The target is an archaeal YopX protein domain-containing protein, possibly just one domain of it.

Target sequence: MNQRETKYRAWDRIRKKMYYSAKFEFIIYSTMWFVRDRISKDILLDIGSGILMQYVGSKDKNKVEIYGGDIVENKEWGKGIVIWDEIGFDIESIKWKRRSLSDWDLPDFLKKGEVIGDIYKNKDLLKNGK

Starting nanobody, numbered sequentially along the chain: QVQLQESGGGLVQAGGSLRLSCAASERTLSIKRTGWFRQAPGREREFLAQISLQFGITYYAESVKDRTTISRDNAKNTVYLEMNNLNADDTGIYFCAAKRRRRGYEASDYDYWGQGTQVTVSS

The predicted pose of the binder on its target:
Amino acid sequence: MNQRETKYRAWDRIRKKMYYSAKFEFIIYSTMWFVRDRISKDILLDIGSGILMQYVGSKDKNKVEIYGGDIVENKEWGKGIVIWDEIGFDIESIKWKRRSLSDWDLPDFLKKGEVIGDIYKNKDLLKNGK
Amino acid sequence: QVQLQESGGGLVQAGGSLRLSCAASERTLSIKRTGWFRQAPGREREFLAQISLQFGITYYAESVKDRTTISRDNAKNTVYLEMNNLNADDTGIYFCAAKRRRRGYEASDYDYWGQGTQVTVSS
Repeated sequence: MNQRETKYRAWDRIRKKMYYSAKFEFIIYSTMWFVRDRISKDILLDIGSGILMQYVGSKDKNKVEIYGGDIVENKEWGKGIVIWDEIGFDIESIKWKRRSLSDWDLPDFLKKGEVIGDIYKNKDLLKNGK
Repeated sequence: QVQLQESGGGLVQAGGSLRLSCAASERTLSIKRTGWFRQAPGREREFLAQISLQFGITYYAESVKDRTTISRDNAKNTVYLEMNNLNADDTGIYFCAAKRRRRGYEASDYDYWGQGTQVTVSS
């Protein structure tokens, strides 16, 4: 069994900027975390000013890496938010196509879906038109 | 165990409105969505609306979406249903239900149910 790839991103609530662990250094302890520049080692963001999100270990249909907080649109199932829920990733539906759940498969939903934004930069995508 | 209590039912005139409340016995993070269903005698339980407690995202059955509003007040552990322009077909027992899952609209997707409150629409 291959070890699952570990990646993060963090949203800066103040600067309105997203930082990815592919480009920045993420230091994570049990009760704190911070993001720093790889060269200067300056602290850019921490738990007090930001929101940490984890890579789910899957890419969408266009090979875009999927993180917690992403909004994914799937032609078969509908639109939902990728969230970390207790001990695992789950989908909070925004607009669901009312299909039977008998063939629901989270990995398949993500792999055949498309990331269309996230809940921090694209709040308007949470509306489903009443 | 979470207990749900509906209130606000009773006799309503045709053309009037209903305003129902669903109070949960405790604030629990495991409940993700709360919805409303209704059941007329001899009929299947009908989905009306649901709301995401975390995100406030609403979904309505097509048959009632133009006259129905679901809302929540997380500080009071309460979810509300308002339905306007009532007619005789709206008579039935209205149920509040809650679920641990973030998806699904079928009655079978719901884990906890209130006892129901009777709404009777008179002409």

The structures and binding effects here are all a model's predictions, presumably sensible estimates, but none has been measured.

## Step 1: Across the CDRs

How does the starting nanobody respond to R33Y/T58A/D109K?

It ranks worse, so the start remains the parent. In CDR1, R33 forms a salt bridge with target E92 and hydrogen bonds to S93, whereas tyrosine only packs against and hydrogen bonds to E92. CDR2 position 58 loses its backbone bond to target N128, and CDR3 position 109 its faint contact with L101. The pose shifts too, breaking salt bridges to target D85. No single mutation can be blamed.

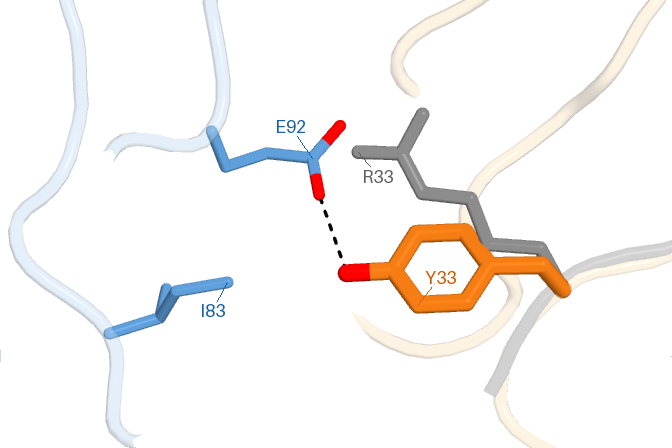
R33Y near target I83 and E92, with the old binder laid onto the new pose, the old side chain gray, the new one orange and target residues blue. These views use one predicted model apiece and draw its polar contacts as dashes; the text goes by what most predictions agree on, which may be fewer bonds.

## Step 2: CDR2 and CDR3

What follows from F55M/R102W/Y105D?

The design ranks far worse, and the model cannot place it reliably. In the parent, F55 of CDR2 rests on target I81, I83 and E92. In CDR3, R102 forms salt bridges with target D85 and E92, and Y105 lies against W96. Replacing both rings and the positive charge may remove too much support at once.

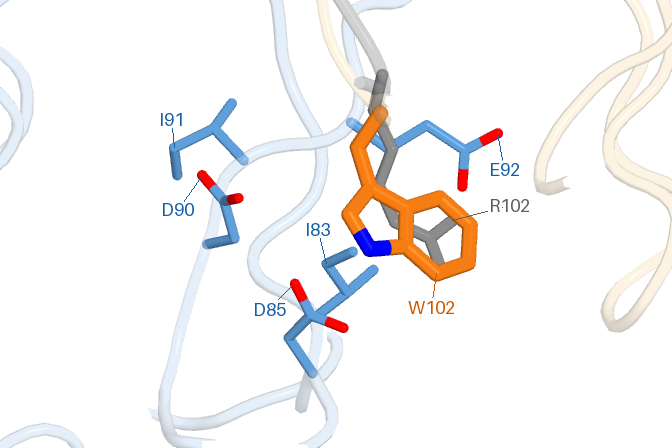
R102W with target I83, D85, D90, I91 and E92.

## Step 3: Position 102

What does R102Y do by itself?

This also ranks far worse, with no dependable pose. Besides pairing with the target's acids, R102 packs along I83, I91 and E92 and shares backbone hydrogen bonds with S93. A rigid, neutral ring cannot form those salt bridges, and may fit poorly where the flexible arginine lies.

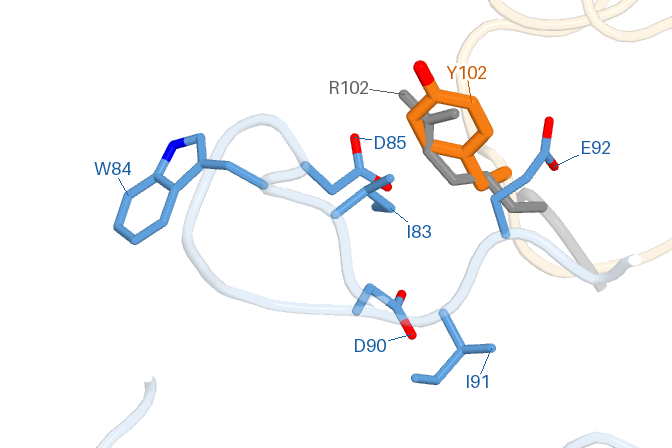
R102Y with target I83, W84, D85, D90, I91 and E92.

## Step 4: Position 59

How does Y59N in CDR2 compare with the parent?

It ranks better and becomes the new parent. Y59 has no lasting contact with the target, while N59 hydrogen bonds to the backbone of I94. The short amide seems well placed to reach a free backbone group on this target strand.

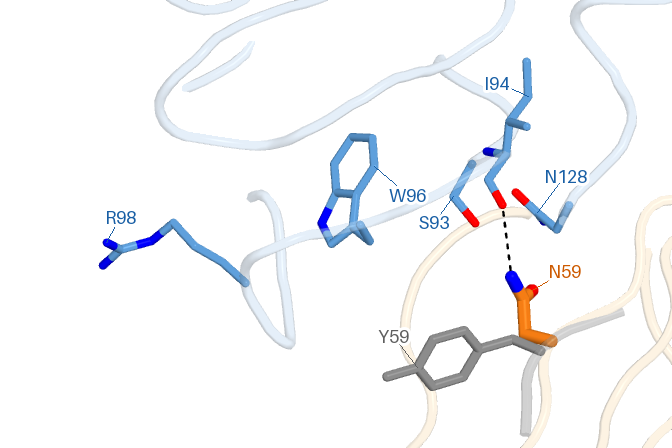
Y59N with target S93, I94, W96, R98 and N128.

## Step 5: Position 55

What is the effect of adding a hydroxyl through F55Y?

The variant ranks worse and is dropped. Both rings pack against target I81, I83 and E92, so the contacts do not explain the difference. Possibly the hydroxyl gives up water beside the isoleucines without finding a partner.

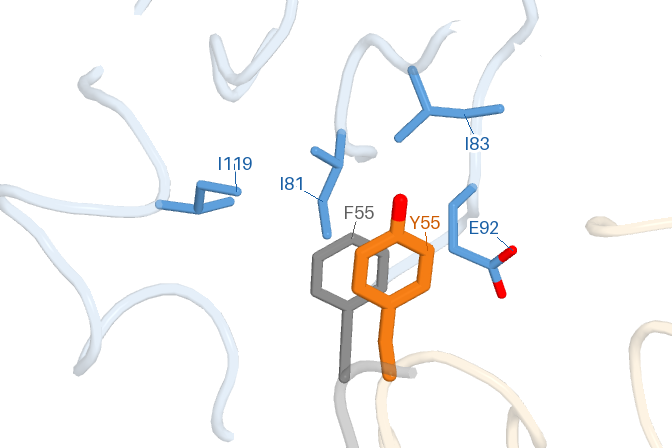
F55Y with target I81, I83, E92 and I119.

## Step 6: Within CDR3

Where does R102V/Y105F stand?

It ranks worse than the parent. Valine still packs near target I83 and E92 but cannot keep the salt bridges to D85 and E92, while F105 stays against W96. Binder R100 and R101 gain salt bridges to target E86, but N59 loses its bond to I94, and I57 its contact with L126. Position 102 is the likelier cause, though this pair cannot establish that.

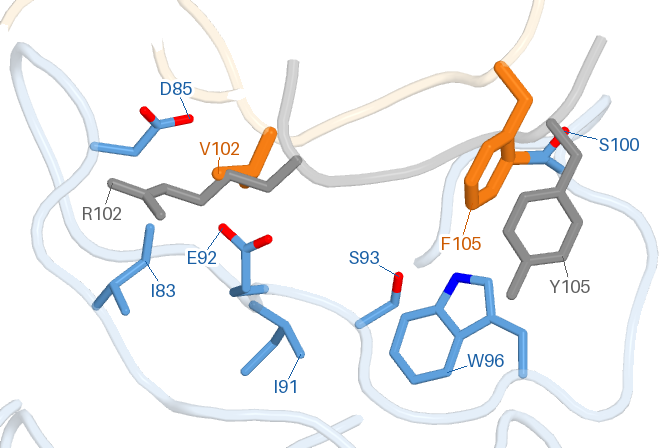
R102V/Y105F with target I83, D85, E92, S93 and W96.

## Step 7: CDR1 and CDR3

How does R33K/K99L/Y105F fare?

It ranks better, and all three mutations carry forward. K33 keeps the hydrogen bonds to target S93 but not the salt bridge to E92. Binder position 99 makes no steady contact as either residue, and F105 leaves target W96 to graze R99. Elsewhere, N59 gains a hydrogen bond to target N128, and framework K65 one to the backbone of G129. These additions may help, but the credit cannot be divided among the mutations.

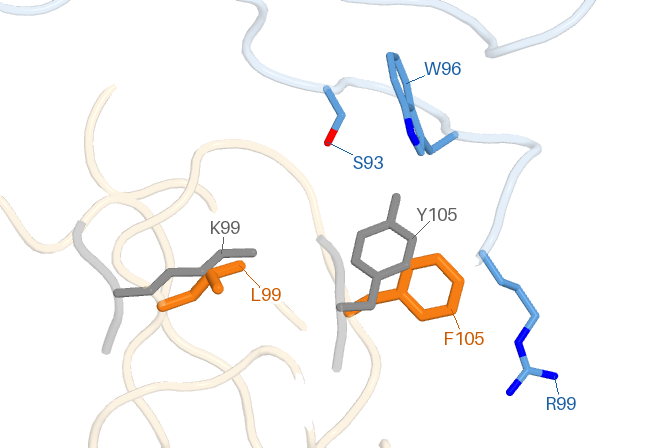
Y105F and K99L with target S93, W96 and R99.

## Step 8: Lysine at 102

What happens with R102K, which keeps the positive charge?

The result ranks far worse. Lysine retains the salt bridge to target D85 and the backbone pairing with S93, but loses the salt bridge to E92. Binder K65 also lets go of G129. Arginine's broad guanidinium group can probably span the acids in a way that lysine's amine cannot, so charge alone is no substitute.

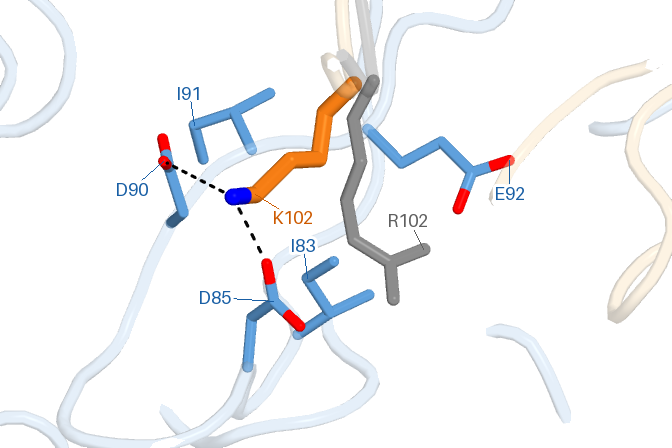
R102K with target I83, D85, D90, I91 and E92.

## Step 9: Isoleucine at 55 and 102

What comes of F55I/R102I?

It ranks far worse, and no convincing complex emerges. The parent's F55 and R102 both touch target I83 and E92. Isoleucine is hydrophobic, but has neither the flat face of the first nor the reach and charge of the second. Either loss could matter.

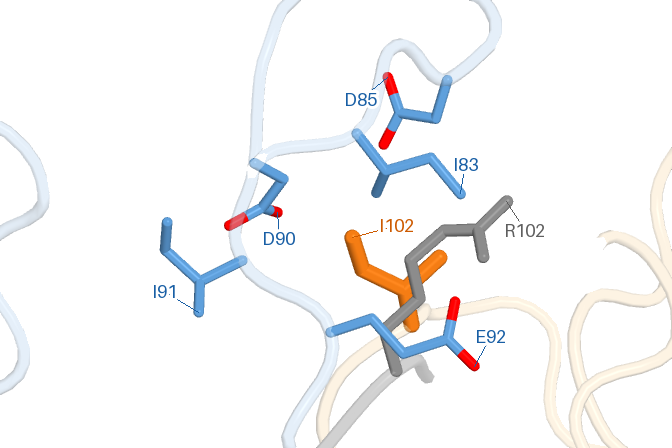
R102I with target I83, D85, D90, I91 and E92.

## Step 10: Asparagine at 55

How does the parent take F55N?

This mutant ranks far worse, leaving the model unsure where it sits. A small polar amide is a poor replacement for the ring covering target I81 and I83. Together with F55Y, this suggests that the patch prefers a large, wholly nonpolar side chain.

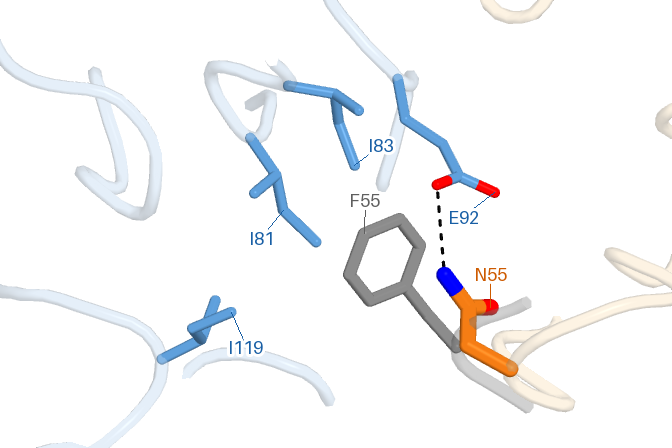
F55N with target I81, I83, E92 and I119.

## Step 11: Position 57

What does I57R in CDR2 change?

The design ranks far worse and has no trustworthy pose. I57 packs against target I94 and L126. Arginine would bring a long, charged side chain to these hydrophobic residues, probably spoiling a close fit.

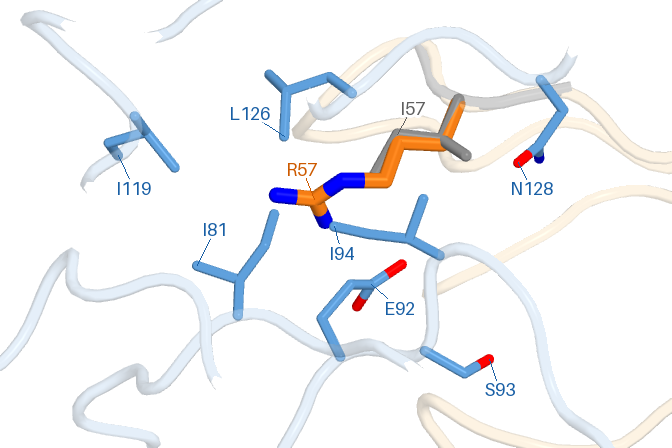
I57R laid onto the earlier design's pose, with target I81, E92, I94, I119 and L126.

## Step 12: Position 101

Does R101T in CDR3 make a difference?

It ranks about the same, and the parent is kept. Binder R101 only brushes target L101, and threonine makes no persistent contact. This side chain appears to contribute little to predicted binding.

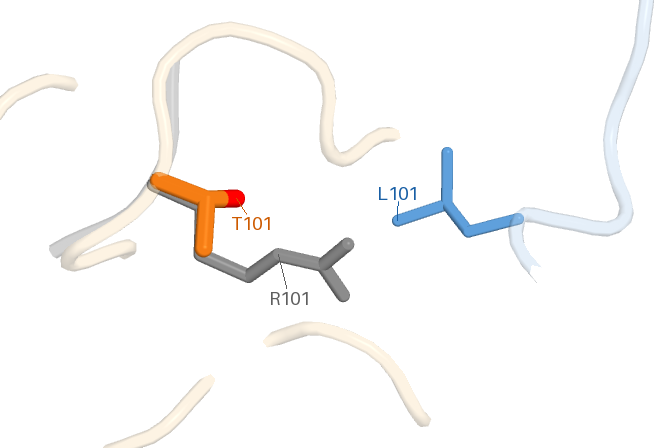
Binder R101T beside target L101.

## Step 13: Tyrosine at 59 and 102

What is the outcome of N59Y/R102Y?

The pair ranks far worse. Y59 gives up the hydrogen bonds to target I94 and N128. Y102 packs on target I83, D90 and E92, but without arginine's salt bridges or its backbone pairing with S93. Tyrosine has already been the poorer choice at each position separately, so both probably contribute.

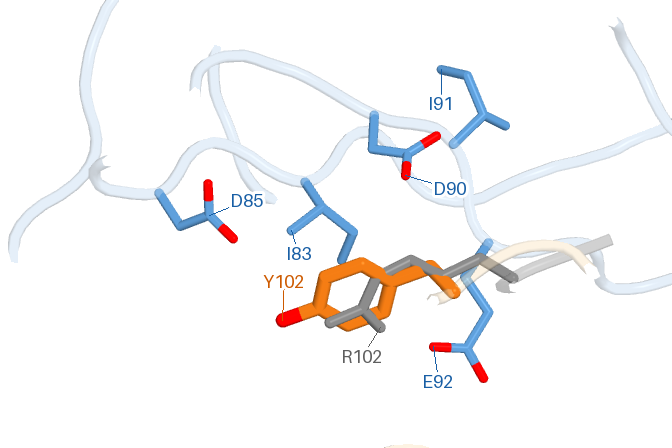
R102Y with target I83, D85, D90, I91 and E92.

## Step 14: Aspartate at 102

What happens when R102D reverses the charge?

It ranks better and takes over as the parent. Aspartate leaves arginine's site by target D85 and E92 and instead packs against S93 and W96, hydrogen bonding to both. Meanwhile, binder K32 gains packing on target I83 and E92, and K33 on E92. The short carboxylate apparently avoids the acids by finding hydrogen bond donors nearby, so position 102 seems to have more than one useful arrangement.

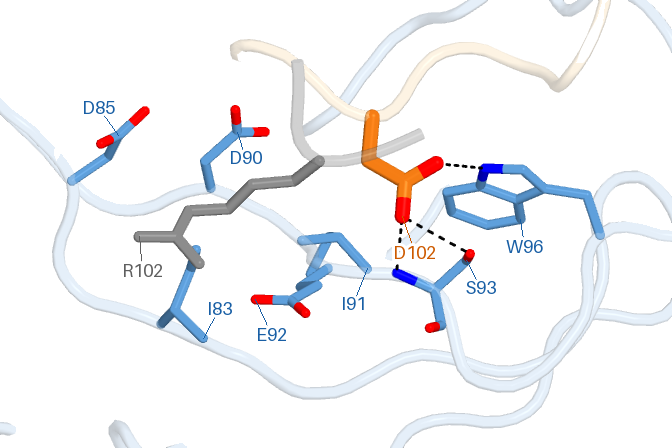
R102D with target D85, D90, E92, S93 and W96.

## Step 15: Tyrosine for aspartate

How does D102Y compare with this parent?

It ranks far worse, so D102 stays. The ring returns to target I83, D90 and E92 and hydrogen bonds to D85, abandoning the bonds to W96. Binder K32 loses its packing and its salt bridge to D85, perhaps crowded out. Tyrosine seems to reproduce neither arginine's arrangement nor aspartate's.

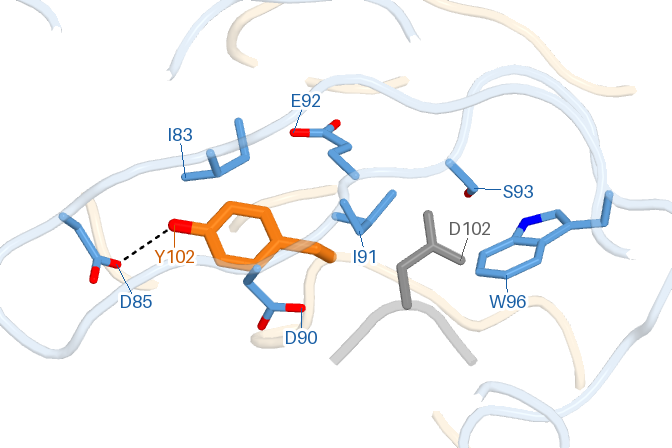
D102Y with target I83, D85, D90, E92, S93 and W96.

## Step 16: Positions 105 and 106

What does F105Y/E106Q do in CDR3?

The design ranks better, and both mutations are kept. In the parent, F105 packs against target R98 and R99. Y105 keeps the backbone pairing with R99, but packs on W96 and hydrogen bonds to its backbone, plausibly through the hydroxyl. Q106 trades glutamate's salt bridge to target R99 for a hydrogen bond and packing with S100, while still touching R99. Either mutation, or both, could account for the gain.

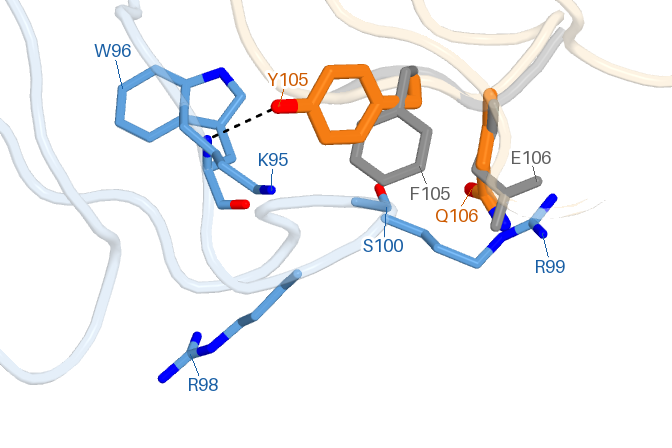
F105Y/E106Q with target K95, W96, R98, R99 and S100.

## What the target wants

The best design is that of step 16, which carries R33K/Y59N/K99L/R102D/E106Q and has the original Y105 restored. It ranks far better than the start, with a confidently predicted interface.

Final sequence: QVQLQESGGGLVQAGGSLRLSCAASERTLSIKKTGWFRQAPGREREFLAQISLQFGITNYAESVKDRTTISRDNAKNTVYLEMNNLNADDTGIYFCAALRRDRGYQASDYDYWGQGTQVTVSS

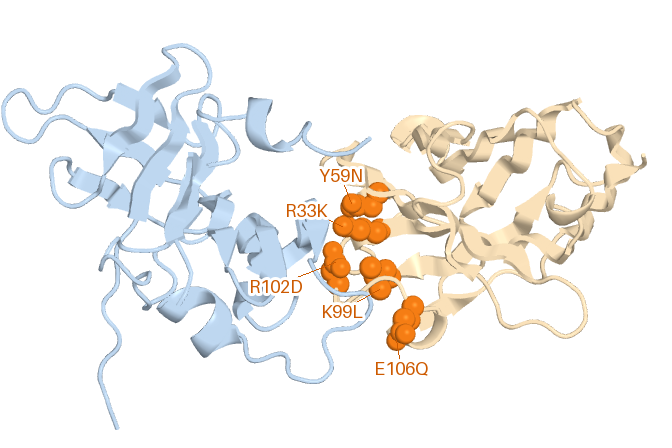
The final complex, with the target pale blue, the binder pale orange and side chains that differ from the start as orange spheres.

In CDR2, the predictions favor nonpolar side chains: F55 over target I81, I83 and I119, and I57 against I94 and L126. Beside them, they favor the short amide of N59, which reaches the backbone of target I94.

In CDR3, they favor aspartate at 102, hydrogen bonded to target S93 and W96, with arginine as the runner-up. Y105 against target W96 and Q106 against R99 and S100 are favored as a pair, while binder position 101 appears tolerant.

Positive residues complete the modelled interface, with binder K32 at target D85, K33 at E92 and S93, and R103 at D90. Binder S52 hydrogen bonds to target E92, and the framework holds K130. None of these is tested alone.

The predictions argue against polar groups at 55, arginine at 57, tyrosine at 59, and lysine or tyrosine at 102. Designs with tryptophan, valine or isoleucine at 102 also rank worse, though always alongside other mutations.